Scientist: The target is a SiaC family regulatory phosphoprotein domain-containing protein: MEVIKIIGTDDTPSVTLDAQNEIFEISGRSLPEDVAAFYEPILDWLDRYAEEPNEKTVFNFKLVYFNTASSKLILDILLKLEEMHEDDKEILIRWHFPEDDEDMEEAGEEYADIVEVPFEQVSYSLD
The starting nanobody, numbered sequentially, is: DVQLVESGGGLVQPGGSLRLSCAASESISSINAMAWYRQGPGEQRELVAVIASEDLIYYADSVKGRFTISRDNAKNMVYLLMSNLRPEDTAVYYCNRRKGDPWGQGTQVTVSS

Co-folded model of the target and the binder:
Amino acid sequence: MEVIKIIGTDDTPSVTLDAQNEIFEISGRSLPEDVAAFYEPILDWLDRYAEEPNEKTVFNFKLVYFNTASSKLILDILLKLEEMHEDDKEILIRWHFPEDDEDMEEAGEEYADIVEVPFEQVSYSLD
Amino acid sequence: DVQLVESGGGLVQPGGSLRLSCAASESISSINAMAWYRQGPGEQRELVAVIASEDLIYYADSVKGRFTISRDNAKNMVYLLMSNLRPEDTAVYYCNRRKGDPWGQGTQVTVSS
């Protein structure tokens, strides 16, 4: 599997997808000008990954903000991961949120209600 | 528990269209996500589409661009508009909430020339 490593900006998240080293992370802020173009390579990578996924995948979201357009692509990612889980692969979604960010915590709870894959919410301190 | 009754299936030629309906026995406005599933002969039930809100909708790749899910909370209805149907879309179609149990009887869609 090729490695995806996208360096984030003020408006686009950092992304690391590295199956061999078991790193799956999307972090930062997501409000790209063309959300479909930003997420297309990530979704394409996941389609290829789903053909022979690792026995265990822990997929980390560590977003501090995302807009409505990004929320649709995040759901697409989550449901692709759910499909792998349905094919007897171990999948865990880990949703990180700042401990005082009620909006991000609530967003994680809403996705957890939608998806049928193990989903864990983890708070962290920003100081 | 909310009971869900699927309808609108039938026999249709390839390229045709059907609109499936799902009638809920109680209000669905508090249900975060509703979905359509399908099960072909000898296959496991698979997810077709999910709707959480008008802004949060998912389609399986096999149906993207051809199927449209919608919900009407005021009427307690969920719909699946299917267009450009193919023989591989032949299945029993089910409506349910995400993580929902039990399943209804479903509605048969048969795409055949």
Every structure and outcome here is a computed prediction, with nothing measured in a lab.

The first step mutates binder Tyr58 to Trp in CDR2, where the tyrosine rests against target Asp76 and Leu79. Is that likely to harm binding?

Colleague: No, it is predicted to help, and it enters the working design. Trp58 keeps both contacts, reaches target Leu75 and hydrogen-bonds to Asp76, probably thanks to its larger ring and NH group. Binder Asp61 loses a salt bridge to target Lys80, but also a potentially repulsive approach to Asp47.

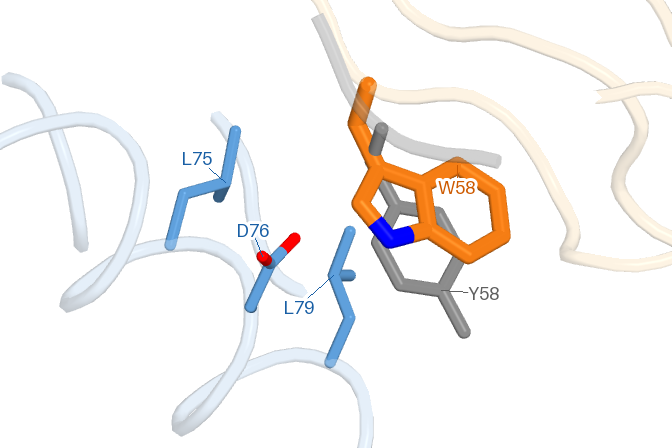
Tyr58 to Trp beside target Leu75, Asp76 and Leu79, with the old side chain gray, the new orange and target residues blue. Dashes in these pictures mark polar contacts in a single prediction; the description keeps to bonds found in a majority of the models.

Scientist: Next come Leu56 to Phe, Arg98 to Tyr, Lys99 to Tyr and Gly100 to Asp. Leu56, in CDR2, touches target Ser71 and Leu75. In CDR3, Arg98 salt-bridges target Glu82 and Glu116, Lys99 hydrogen-bonds to Ala112 and Glu116, and Gly100 has no consistent partner. Do these hurt?

Colleague: Yes, predicted binding suffers badly, and no reliable complex emerges. Losing positive charges beside acidic residues may contribute.

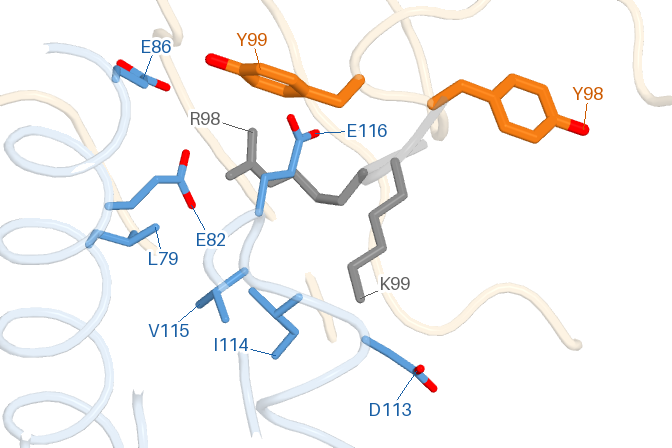
Arg98 to Tyr and Lys99 to Tyr, overlaid on the earlier pose near target Glu82 and Glu116.

Scientist: Which way does binding move with Lys99 to His, at that contact with target Ala112 and Glu116?

Colleague: Upward in the prediction, so it is kept. His99 retains those contacts and adds hydrogen bonds to the target backbone at Asp113 and Val115. Its compact polar ring seems to suit this helix end.

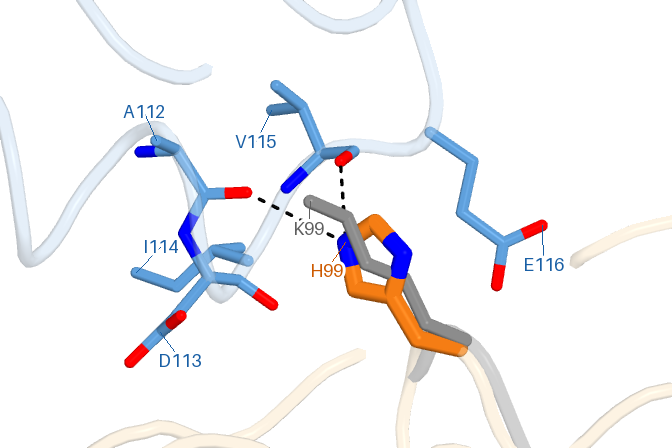
Lys99 to His beside target Ala112 through Glu116.

Scientist: Besides its salt bridges, binder Arg98 hydrogen-bonds to the backbone of target Ile114. Is binding lost with Arg98 to Phe?

Colleague: Yes, predicted binding declines sharply, leaving the binder's placement uncertain. Phenylalanine offers neither charge nor side-chain hydrogen bonds, which probably explains it.

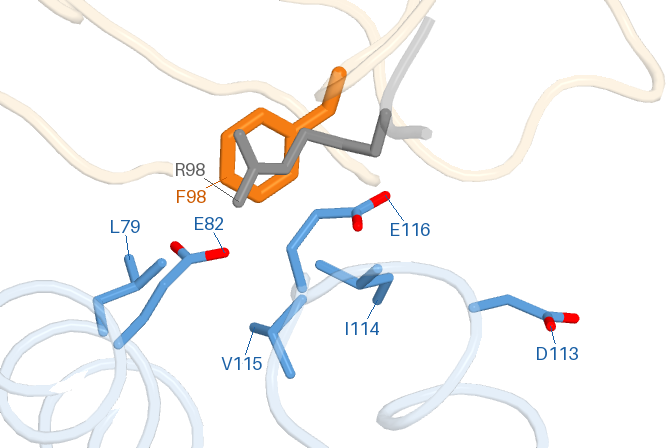
Arg98 to Phe near target Glu82, Ile114 and Glu116.

Scientist: In CDR1, Asn32 hydrogen-bonds to target Asp113. Is Asn32 to Arg likely to be harmful?

Colleague: No, it is predicted to be about neutral, and is not kept. Arg32 forms salt bridges with target Glu110 and Asp113, but the cost of taking charges out of water may offset them.

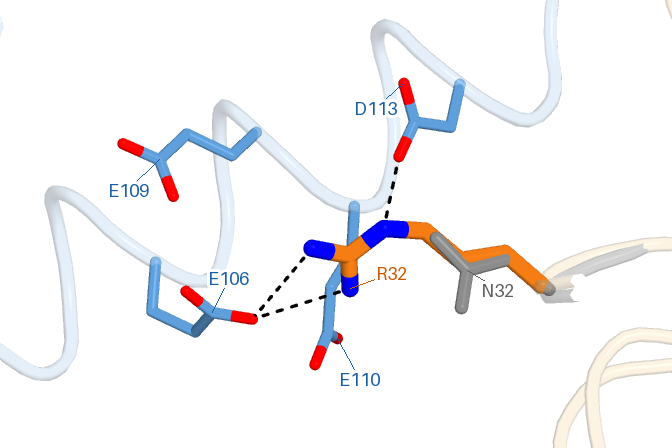
Asn32 to Arg near target Glu110 and Asp113.

Scientist: Binder Leu56 now lies against target Ser71, Lys72 and Leu75. Does Leu56 to Phe alone hurt?

Colleague: Yes, it greatly hurts modelled binding. Phe56 keeps target Ser71 and Leu75 and trades Lys72 for Ile114. Those contacts hardly explain such a loss, though the ring may fit poorly.

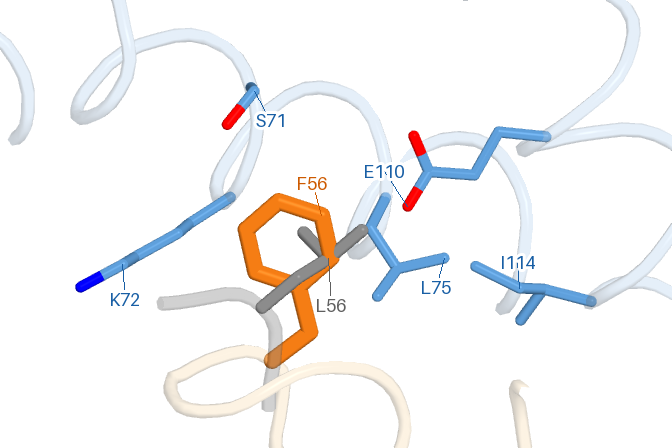
Leu56 to Phe near target Ser71, Lys72, Leu75 and Ile114.

Scientist: Take Asn32 to Tyr, Ala33 to Leu, Leu56 to Asn and Trp58 to Leu. The originals touch target Asp113, Ile114, Leu75 and Leu79, respectively. Where does binding go?

Colleague: Far downward, by prediction, with no dependable arrangement. Weaker nonpolar packing from CDR2 is plausible, but no single mutation can be blamed.

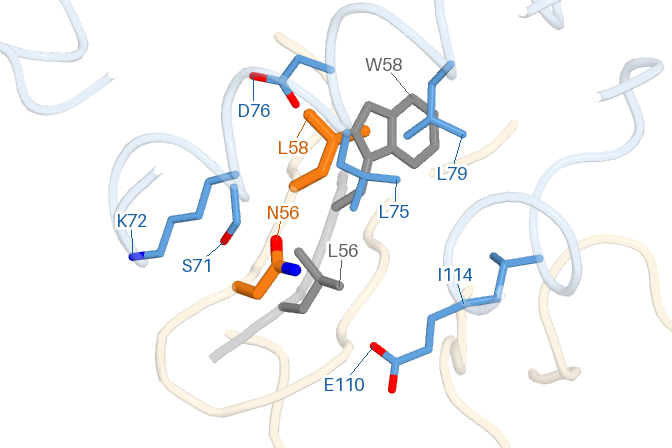
Leu56 to Asn and Trp58 to Leu near target Leu75, Asp76 and Leu79.

Scientist: Binder Ala33 and Ala52 sit against target Ile114, which Val50 grazes, while Gly100 brushes target Glu116. Is binding lost with Ala33 to Ser, Val50 to Ser, Ala52 to Phe and Gly100 to Ala?

Colleague: Yes, expected binding falls steeply, and the binder cannot be placed reliably. Phenylalanine might crowd target Ile114 while the serines make its surroundings too polar.

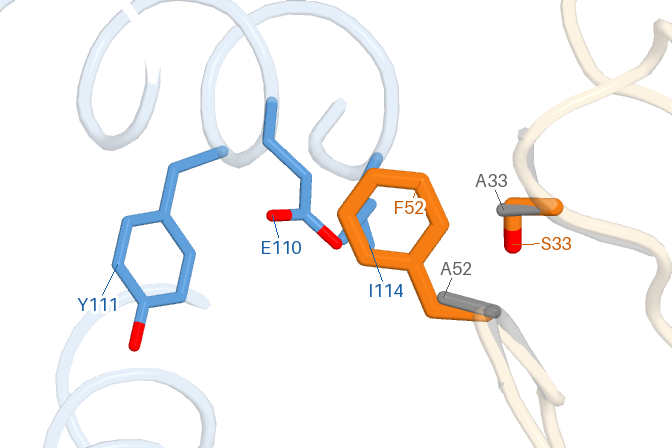
Ala52 to Phe and Ala33 to Ser, overlaid on the earlier pose near target Tyr111 and Ile114.

Scientist: Are Val50 to Ala, Ala52 to Leu, Asp55 to Glu and Arg98 to Tyr likely to be harmful together? The first two positions border target Ile114, Asp55 touches target Thr68, and Arg98 holds its glutamate partners.

Colleague: Yes, very harmful in the prediction, which yields no trustworthy contacts. Losing arginine is a reasonable suspect, given its earlier replacement alone.

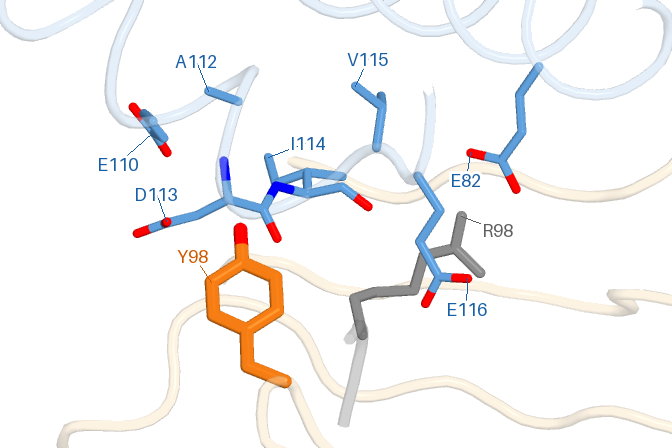
Arg98 to Tyr, overlaid on the earlier pose near target Glu82 and Glu116.

Scientist: What about Asp55 to Glu, Leu56 to Val, His99 to Ser and Gly100 to Ala? The first pair meets the target's Thr68 to Leu75 stretch, the second its Ala112 to Glu116 stretch. Does that hurt?

Colleague: Yes, computed binding is much worse, without a settled pose. Valine and serine may be too short to preserve the contacts.

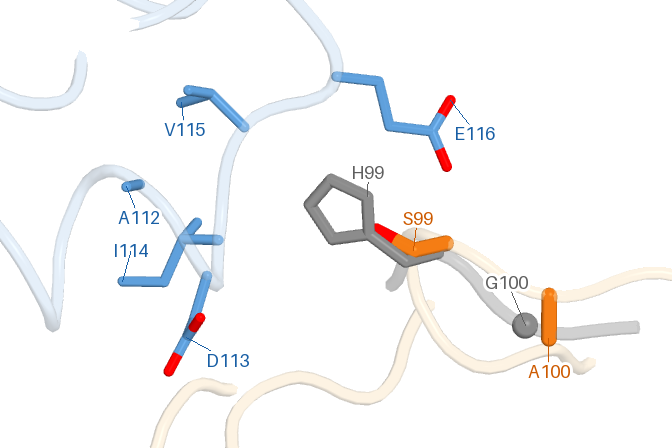
His99 to Ser and Gly100 to Ala beside target Ala112 through Glu116.

Scientist: Which direction does binding take with Ala33 to Val, Val50 to Gly, Leu56 to Gln and Arg98 to Gln? Their target partners include Ile114, Leu75, Glu82 and Glu116.

Colleague: Steeply downward in the model, with no convincing complex. Glutamine probably substitutes poorly for both leucine's nonpolar surface and arginine's charge.

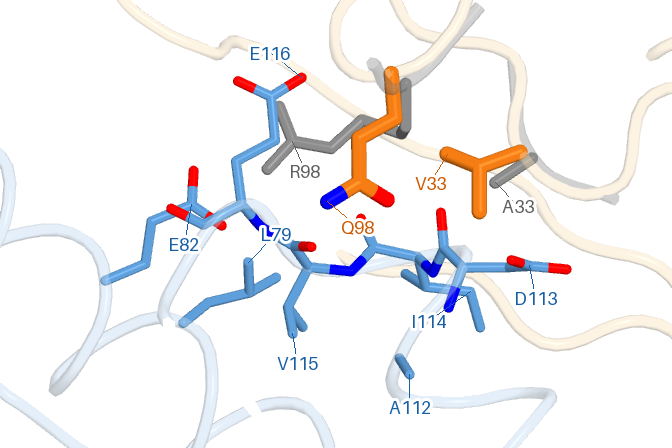
Arg98 to Gln and Ala33 to Val, overlaid on the earlier pose near target Glu82, Ile114 and Glu116.

Scientist: Is binding lost with Asn32 to Asp, Ala52 to Ile, Leu56 to Phe and Arg98 to Asn? These positions contact target Asp113, Ile114, Leu75 and Glu82, respectively.

Colleague: Yes, a large decline is predicted, and the geometry is unresolved. Phe56 and the loss of Arg98 are each costly alone, and Asp32 may repel the target's acidic patch.

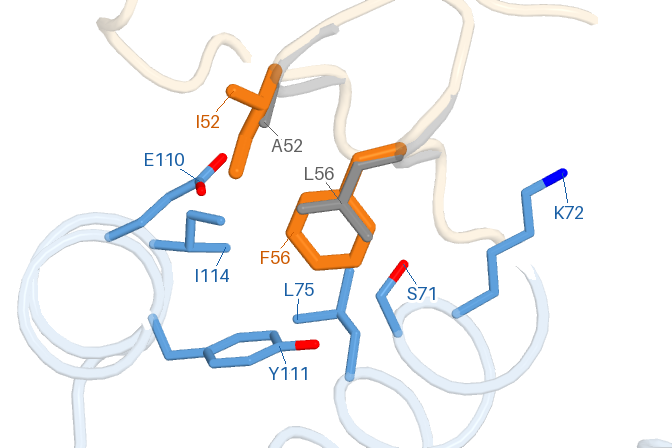
Leu56 to Phe and Ala52 to Ile, overlaid on the earlier pose near target Leu75 and Ile114.

Scientist: Binder Gly100 only skims target Glu116. Is Gly100 to Asp alone likely to be harmful?

Colleague: Yes, predicted binding worsens. Asp100 finds no lasting partner, so the contacts say little. Repulsion from the acidic target or reduced loop flexibility could be responsible.

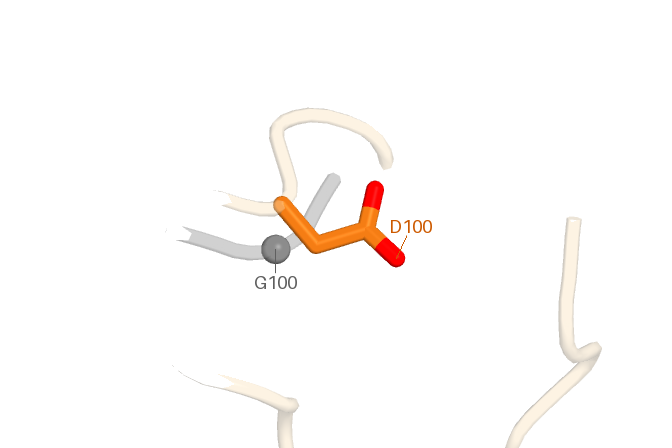
Gly100 to Asp, with no target residue close enough to draw.

Scientist: Binder Trp58 touches target Leu79 and hydrogen-bonds to Asp76. Does reverting Trp58 to Tyr hurt?

Colleague: Yes, it hurts modelled binding, so tryptophan stays. Tyrosine touches both residues without that hydrogen bond, and the returning salt bridge between binder Asp61 and target Lys80 apparently cannot compensate.

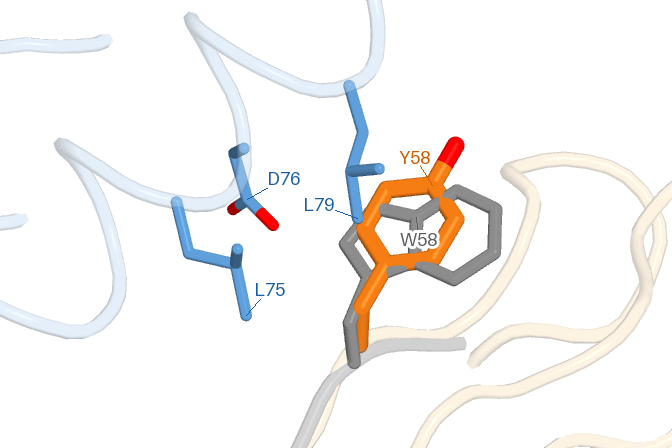
Trp58 to Tyr beside target Leu75, Asp76 and Leu79.

Scientist: This step combines Asn32 to Arg, Ala33 to Gly, Ser53 to Thr and Asp101 to Gly. The first two touch target Asp113 and Ile114, while the others have no regular contact. Which way does binding move?

Colleague: Upward, by prediction, and all four join the working design. Arg32 salt-bridges target Glu106, Glu110 and Asp113, Gly33 only grazes Ile114, and Thr53 and Gly101 remain without stable partners. Binder Leu56 loses target Lys72, and His99 loses its hydrogen bond to Asp113. Since Arg32 alone is neutral, its companions seem to matter, perhaps by repositioning it or removing negative charge.

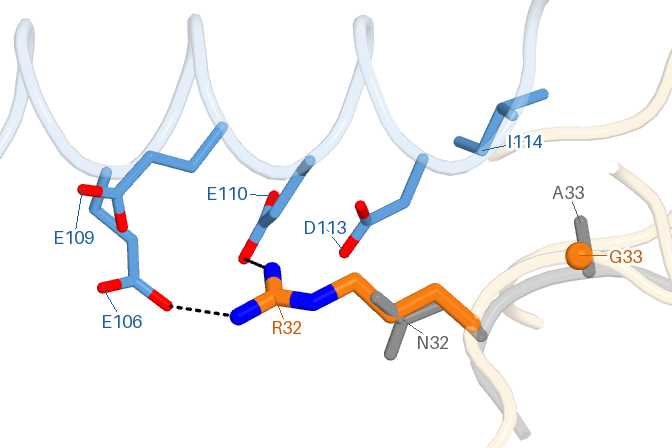
Asn32 to Arg and Ala33 to Gly near target Glu106, Glu110, Asp113 and Ile114.

Scientist: Is binding lost with Val50 to Lys, Asp55 to Ala, Ile57 to Leu and Arg98 to Lys? Val50 and Ile57 lightly touch target Ile114 and Leu75, Asp55 meets Thr68, and Arg98 bridges Glu82 and Glu116.

Colleague: Yes, expected binding drops greatly, with no clear placement. Lys50 may put charge in a nonpolar spot, and Lys98 may not reproduce arginine's hydrogen bonds, but their effects cannot be separated.

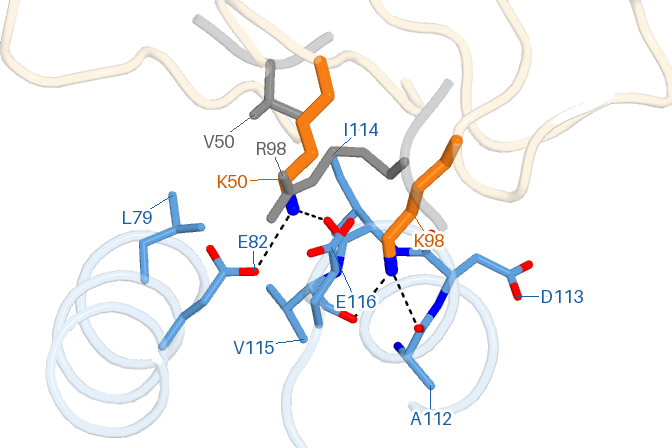
Arg98 to Lys and Val50 to Lys near target Glu82, Ile114 and Glu116.

Scientist: Which design is best overall?

Colleague: The one carrying Arg32, Gly33, Thr53, Trp58, His99 and Gly101. Its interface is confidently modelled, and its predicted binding is far better than the starting design's: DVQLVESGGGLVQPGGSLRLSCAASESISSIRGMAWYRQGPGEQRELVAVIATEDLIWYADSVKGRFTISRDNAKNMVYLLMSNLRPEDTAVYYCNRRHGGPWGQGTQVTVSS

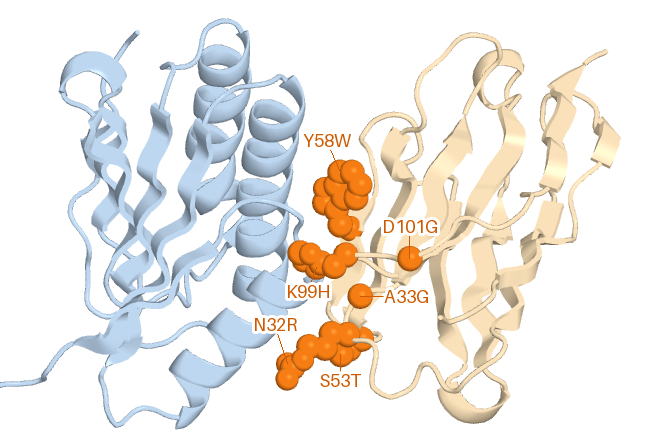
The whole final complex, with the target pale blue, the binder pale orange and the mutated side chains as orange spheres.

Scientist: What does this target want from a binder?

Colleague: The predictions favor arginine at binder position 98, pairing with target Glu82 and Glu116, and histidine at 99, hydrogen-bonding to the nearby target backbone. Along the target helix bearing Leu75 and Leu79, they favor tryptophan's broad ring at 58 and leucine at 56. Arginine at 32 complements the target's acidic patch, though a gain appears only alongside other mutations.

They disfavor phenylalanine at 56, aspartate at 100 and replacing Arg98. Small side chains at 33 and 52 look safest around target Ile114, although that evidence comes only from combined mutations.